The surface covered by the binder was a largely helical face of an archaeal tetratricopeptide repeat protein, where small nonpolar side chains and aromatic rings lay among charged residues. The structures described here, and every gain, loss or tie, were computational estimates rather than measurements.

Target sequence: MEQENHPLDGDLELKAREARVYVIAGEGYLKERWYSQADSCFYNALLLQPDNLDANLGIGQIHLESRAYAKAAERFQKALDLNPEHTRAQKCYTLAMELNAESKDDHTSSIRRIYEADVSEKTVN

Starting binder, 85 residues: MKLKKKKLSKRELKIAEFVDERFDEELEIDVDDFDFEHSMEIVIKILLDVVDEFPDYDEDDLVEFALGLAFAWFEEFYEELEKKK

Here is the predicted structure of the unmutated complex.
Amino acid sequence: MEQENHPLDGDLELKAREARVYVIAGEGYLKERWYSQADSCFYNALLLQPDNLDANLGIGQIHLESRAYAKAAERFQKALDLNPEHTRAQKCYTLAMELNAESKDDHTSSIRRIYEADVSEKTVN
Amino acid sequence: MKLKKKKLSKRELKIAEFVDERFDEELEIDVDDFDFEHSMEIVIKILLDVVDEFPDYDEDDLVEFALGLAFAWFEEFYEELEKKK
């Protein structure tokens, strides 16, 4: 029998259940590559539980798949702030930082051929 | 479909019937004004209803199963929504 005598306790339990449902739904939408719906689910989980680690991981994954690596790293850092020993968050953060660095190198090597043709223009900086 | 294709328990059938009835009730609105964000709120409401209706099941397993049923419904609705684009 659920106890509803103390509104705060009952409200927190309902919020936690709903946030968990949002997380699971968001992960399902993400698997199907429905990124907008997945993002909305994780956002709603964070509205209910600002400290929801799984929601931050989900948003970070969406950013990874959209190649927003700096934003992904920010989200994974938030997950690590919540639990520094979280192994998946550590791996995801490292990956986001590596992809961020590689993305600059990959884009630079492909586009640099064009810029080096016009290198005397001093477009750096 | 292929997940546990021949292992349909009576409780899984009851869950599927419950979800199907809930979608019929919630999606009896005009499809011309169907709002995708509203459909997500309907899914969440139904998932919470499933957890309440079947309390002896693991909540995560229940939610995952019911979500799979919801995705089947959305595949049909997305075909209809493509006509509006």

The binder's second and third helices lay across this face, from target R17 and R20 at one end, over V21, I24 and A25, to Y29 and the loop residue W34 at the other. Each round made a substitution in the baseline, the best design up to that point.

In round 1, V50->A left the ranking about where it was. Neither valine nor alanine at this site in the binder's second helix kept a steady contact with the target, so the smaller side chain probably cost the interface nothing. The baseline kept V50.

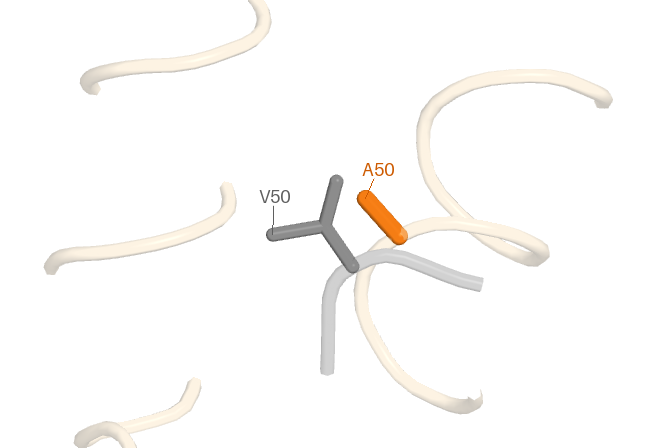
V50->A, with no target residue near enough to draw; close-ups show the old side chain in gray, the new one in orange and target residues in blue. Throughout, dashed lines are the polar contacts of just the one model drawn; some don't hold up in repeat predictions, and the text doesn't count them.

Round 2 tested F71->D, which ranked far lower. From the binder's third helix, the phenylalanine had rested against target G28, Y29 and E32, whereas aspartate only grazed Y29. Glycine has no side chain and leaves room for a ring to lie close to a helix. A short carboxylate presumably could not cover that space, and may have been repelled by target E32. A new salt bridge from binder E64 to target K31 did not make up the difference, and F71 stayed.

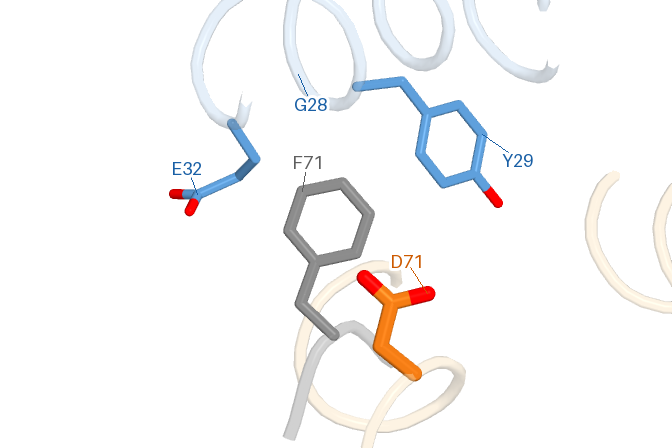
F71->D beside target G28, Y29 and E32.

I44->L, in round 3, was predicted to bind much more weakly. The isoleucine, on the second helix, had been seated against target V21 and Y22. With leucine the binder could not be placed reliably, leaving no new contacts to interpret. Because the two residues are isomers that differ in where they branch, the result suggested a site sensitive to shape. I44 was retained.

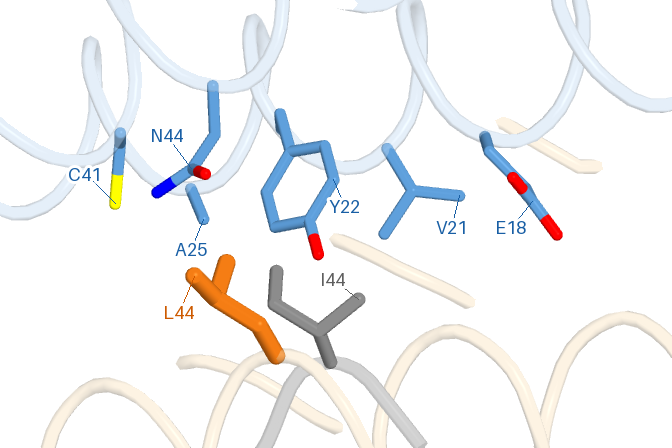
I44->L among target E18, V21, Y22, A25, C41 and N44.

The substitution in round 4, F71->A, was far inferior by the score. Alanine held none of the ring's contacts with target G28, Y29 and E32, although binder M40 picked up target Q37. Since alanine carries no charge, lost packing seemed enough to cause a large decline at this position. It was not adopted.

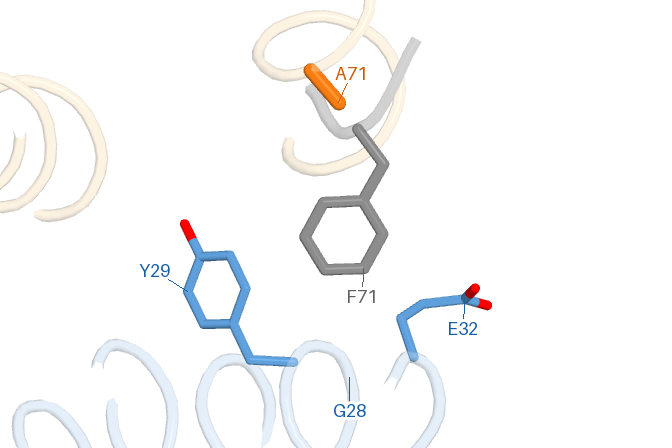
F71->A with target G28, Y29 and E32.

With E59->A in round 5, the design ranked about the same. The glutamate, on the third helix, had formed a salt bridge with target R17, and alanine made no lasting contact. That pair apparently contributed little, perhaps because binder D52 also paired with R17 and because water competes well for exposed charges. The baseline was unchanged.

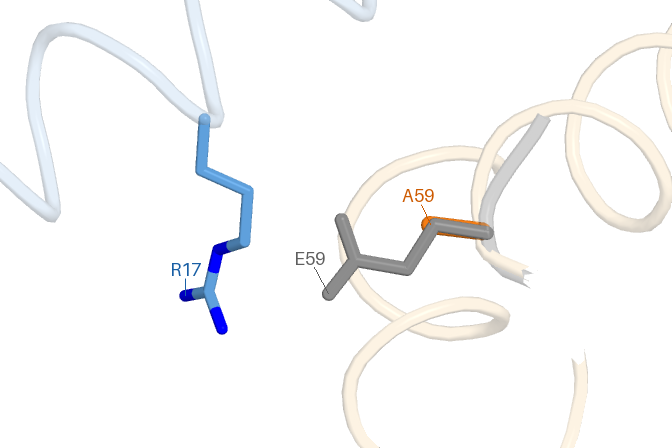
E59->A next to target R17.

Round 6 introduced F71->T, and the design ranked worse. Threonine touched target W34 in place of G28, Y29 and E32. Binder L67 gained a contact with target Y29, while binder M40 exchanged target S40 for Q37. This repacking may explain why the decline was milder than with aspartate or alanine, but a small polar side chain still seemed a poor replacement for the ring. F71 remained.

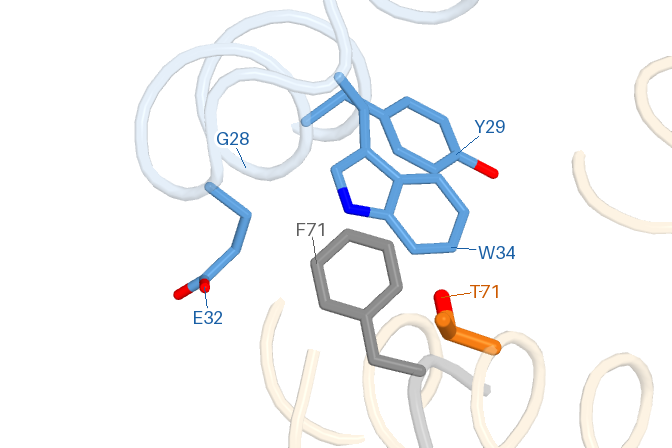
F71->T near target G28, Y29, E32 and W34.

In round 7, L47->E was expected to hurt badly. Both side chains reached from the second helix to target V21, so the likely problem was chemical: a carboxylate against a nonpolar surface gives up water without gaining a partner. The surrounding contacts also shifted. Binder M40 lost target S40 and C41, and binder V51 lost target R17, while binder F36, I44 and F71 gained target Y29, E18 and A25, respectively. The leucine was kept.

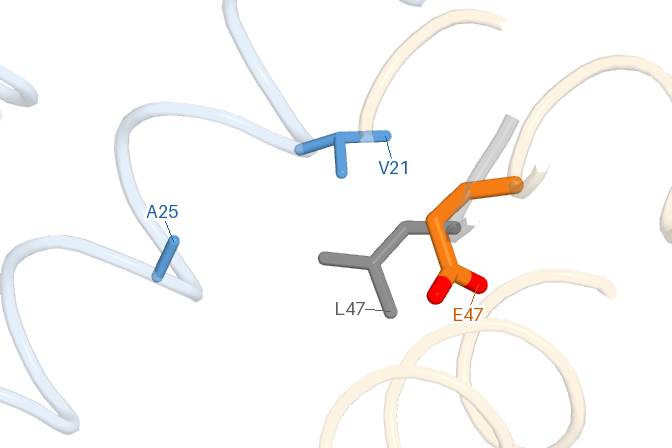
L47->E facing target V21 and A25.

L48->I ranked lower in round 8. Leucine at this second-helix position had spanned target R17, E18 and V21. Isoleucine held E18 and V21 but no longer met R17, and binder M40 added target Q37. Branching closer to the backbone may have fitted less well against the nonpolar stems of the charged target residues. The baseline kept L48.

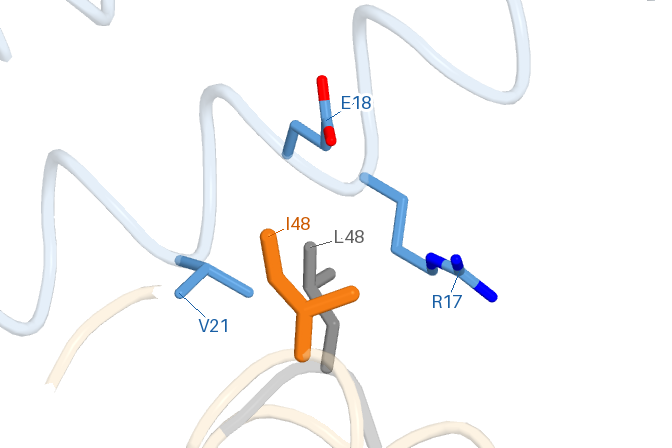
L48->I alongside target R17, E18 and V21.

Round 9 made the substitution E64->R, which was predicted to bind more tightly. The glutamate, on the third helix, had only brushed target I24. Arginine laid its long side chain against I24 and formed a salt bridge with target E27, which a glutamate would tend to repel. It also brought positive charge close to target R20, but the added packing and the better match to E27 apparently outweighed that cost. The R64 design became the baseline.

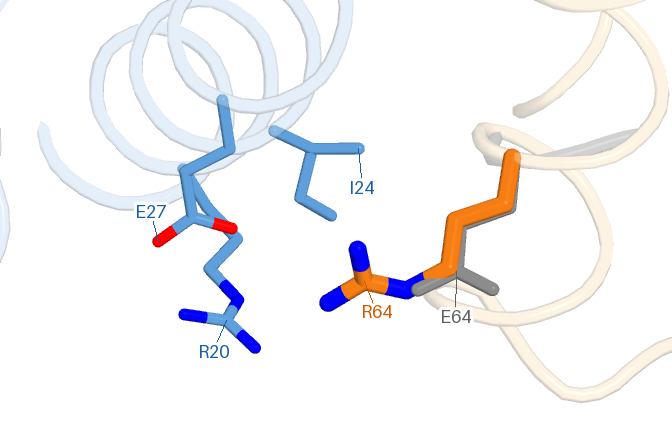
E64->R with target R20, I24 and E27.

S39->A, in round 10, ranked far worse than this baseline. The serine, on the second helix, had made only glancing contact with target Y29, and alanine made no steady contact. Binder M40 lost target S40, and binder V63 gained target V21. These small shifts did not explain so large a drop. S39 was retained.

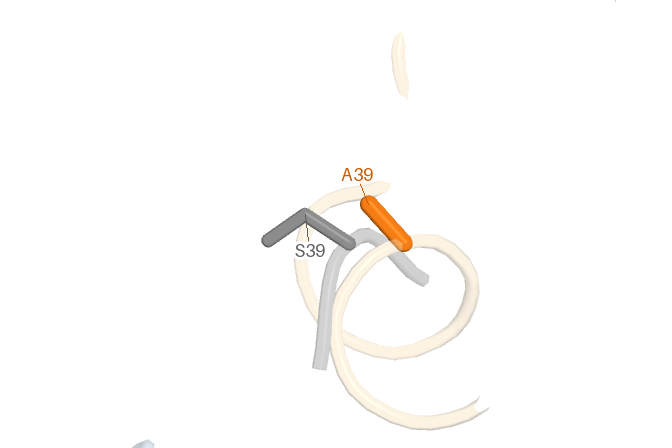
S39->A, with no target residue close enough to be drawn.

In round 11, F71->Y was much inferior by the score. Tyrosine still lay against target Y29 and E32, reached W34 and hydrogen-bonded to the backbone of G28 and Y29. However, the ring's packing against G28 disappeared, binder M40 lost target Y29, and binder R64 was no longer close to target R20. Accommodating the hydroxyl may have disturbed a close fit. Together with the smaller replacements, this suggested a site suited to a large, entirely nonpolar ring, and F71 stayed.

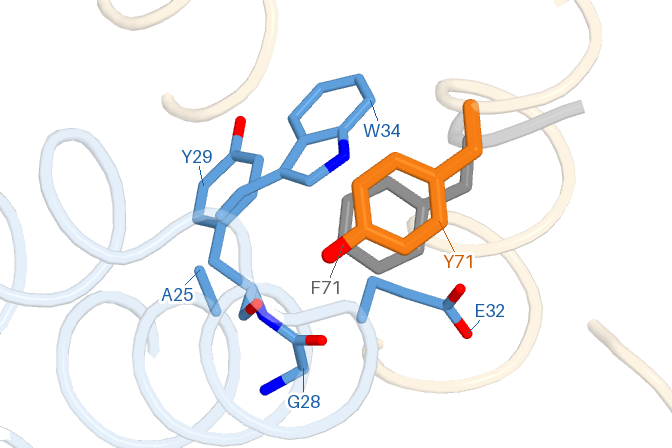
F71->Y among target A25, G28, Y29, E32 and W34.

Round 12 tried E75->P, with no appreciable change in rank. Neither residue at this third-helix position held a steady contact with the target. Proline usually disrupts helices, and its tolerance here may have reflected its place beyond F71, toward the end of the chain. It was not carried forward.

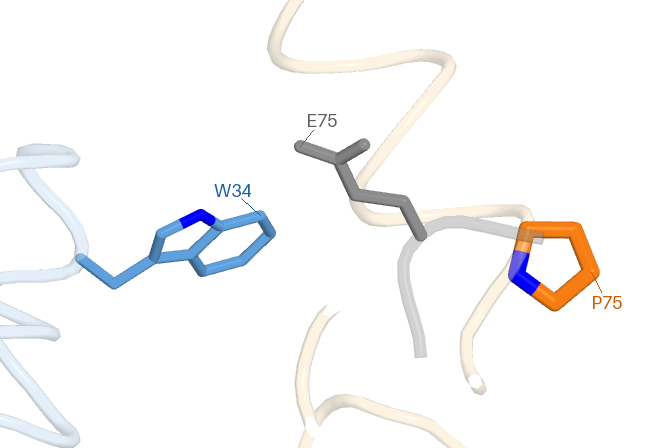
E75->P in the vicinity of target W34.

D52->S, in round 13, was expected neither to help nor to hurt. The aspartate, on the second helix, had been salt-bridged to target R17, which serine scarcely reached. As with binder E59, a single charge pair with this arginine appeared dispensable, although the two acids were never removed together. The baseline kept D52.

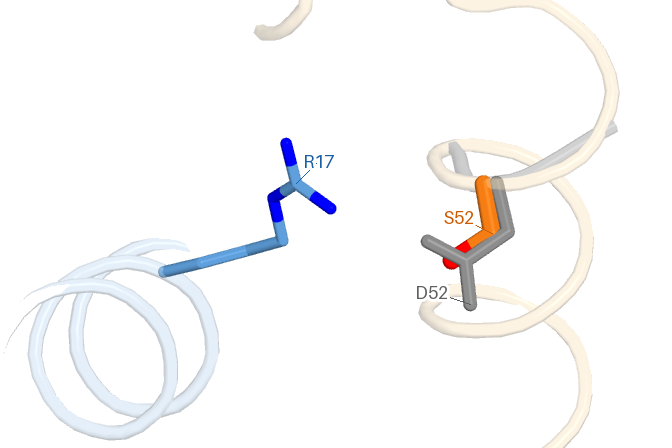
D52->S beside target R17.

The design with D52->N ranked level with the baseline in round 14. Asparagine, similar in shape to aspartate but neutral, replaced the salt bridge to target R17 with a hydrogen bond. Since serine had done about as well with hardly any contact, neither the charge nor the hydrogen bond seemed to matter much. D52 again remained.

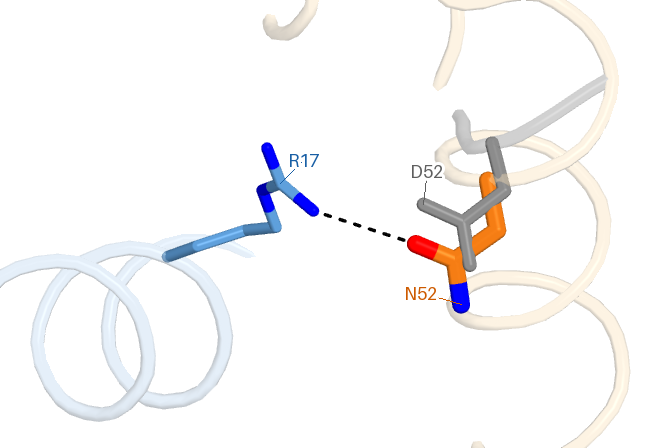
D52->N beside target R17.

In round 15, I44->M ranked far lower. In this baseline the isoleucine contacted target Y22, and methionine extended to V21 and A25 as well. Binder V63 also gained target V21, but binder F36 lost target Q37 and binder M40 lost target C41. The longer side chain may have touched more at the expense of the fit further along the second helix. As with leucine, nonpolar character alone appeared insufficient, and I44 was kept.

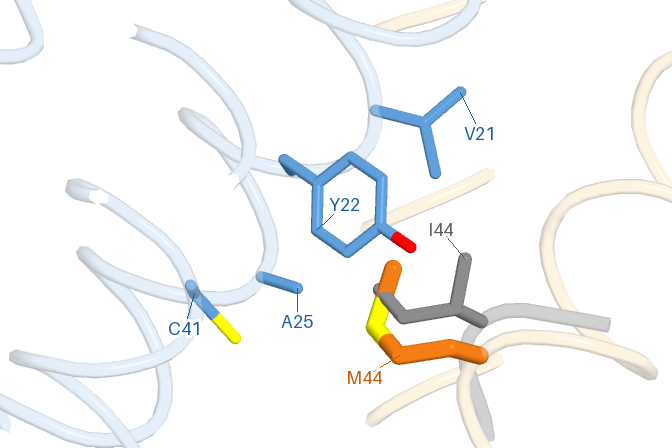
I44->M with target V21, Y22, A25 and C41.

L47->H was predicted to bind far more weakly in round 16. The leucine had covered target V21, and the histidine design gave no dependable placement from which to read contacts. Taken with the glutamate result, this suggested that the nonpolar surface around V21 was poorly served by polar groups, whether a carboxylate or an imidazole ring. L47 stayed.

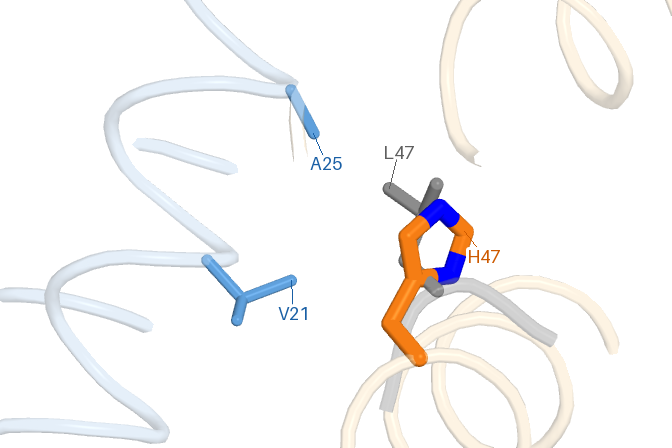
L47->H facing target V21 and A25.

Round 17 tested F74->L, and the design ranked higher. Neither side chain at this third-helix position made steady contact with the target, so the contacts did not account for the gain. Leucine favors helices and may have improved the binder's own packing near F71, but that remained conjecture. L74 was carried forward.

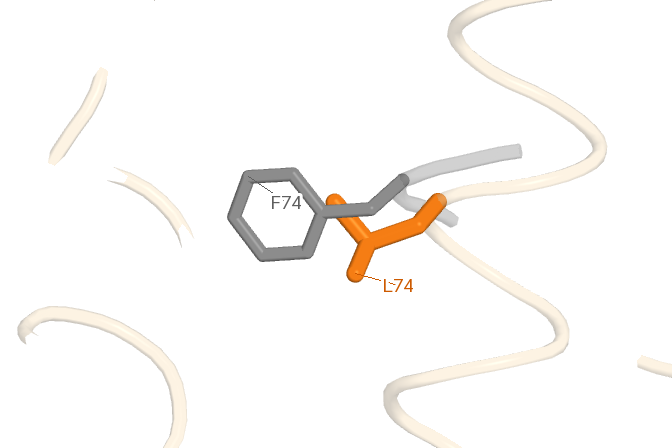
F74->L, with no target residue within drawing range.

The best design overall was E64->R/F74->L, which ranked better than the start and had a confidently predicted interface.

Final binder: MKLKKKKLSKRELKIAEFVDERFDEELEIDVDDFDFEHSMEIVIKILLDVVDEFPDYDEDDLVRFALGLAFAWLEEFYEELEKKK

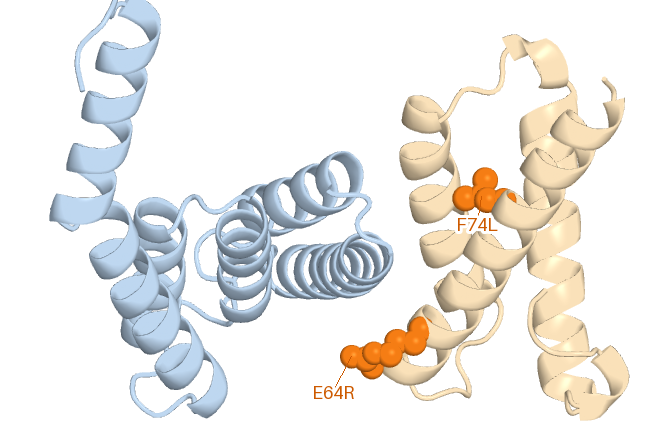
The whole final complex, with the target in pale blue, the binder in pale orange and the side chains that differ from the start as orange spheres.

In the final model, binder R64 still lay against target I24 and near R20, but its salt bridge with E27 was absent, making packing the more consistent explanation for its benefit. Binder E59 also rested against target R17 without a salt bridge.

Against this target, the predictions favored a closely fitted nonpolar core on the binder: isoleucine at 44 against target Y22, leucine at 47 over V21, leucine at 48 over E18 and V21, and phenylalanine at 71 across G28, Y29 and E32. They also preferred arginine at binder position 64, along target I24, and, for reasons the contacts left open, serine at 39 and leucine at 74. Binder F36, M40, V51, V63 and L67 supplied further packing, and binder D60 paired with target R20, but none of these was varied. Binder positions 50 and 75 accepted the substitutions tried, and the acids at 52 and 59 were individually dispensable. The changes to avoid, by these predictions, were polar groups at 47, a smaller or hydroxyl-bearing side chain at 71, and even conservative reshaping at 44 or 48.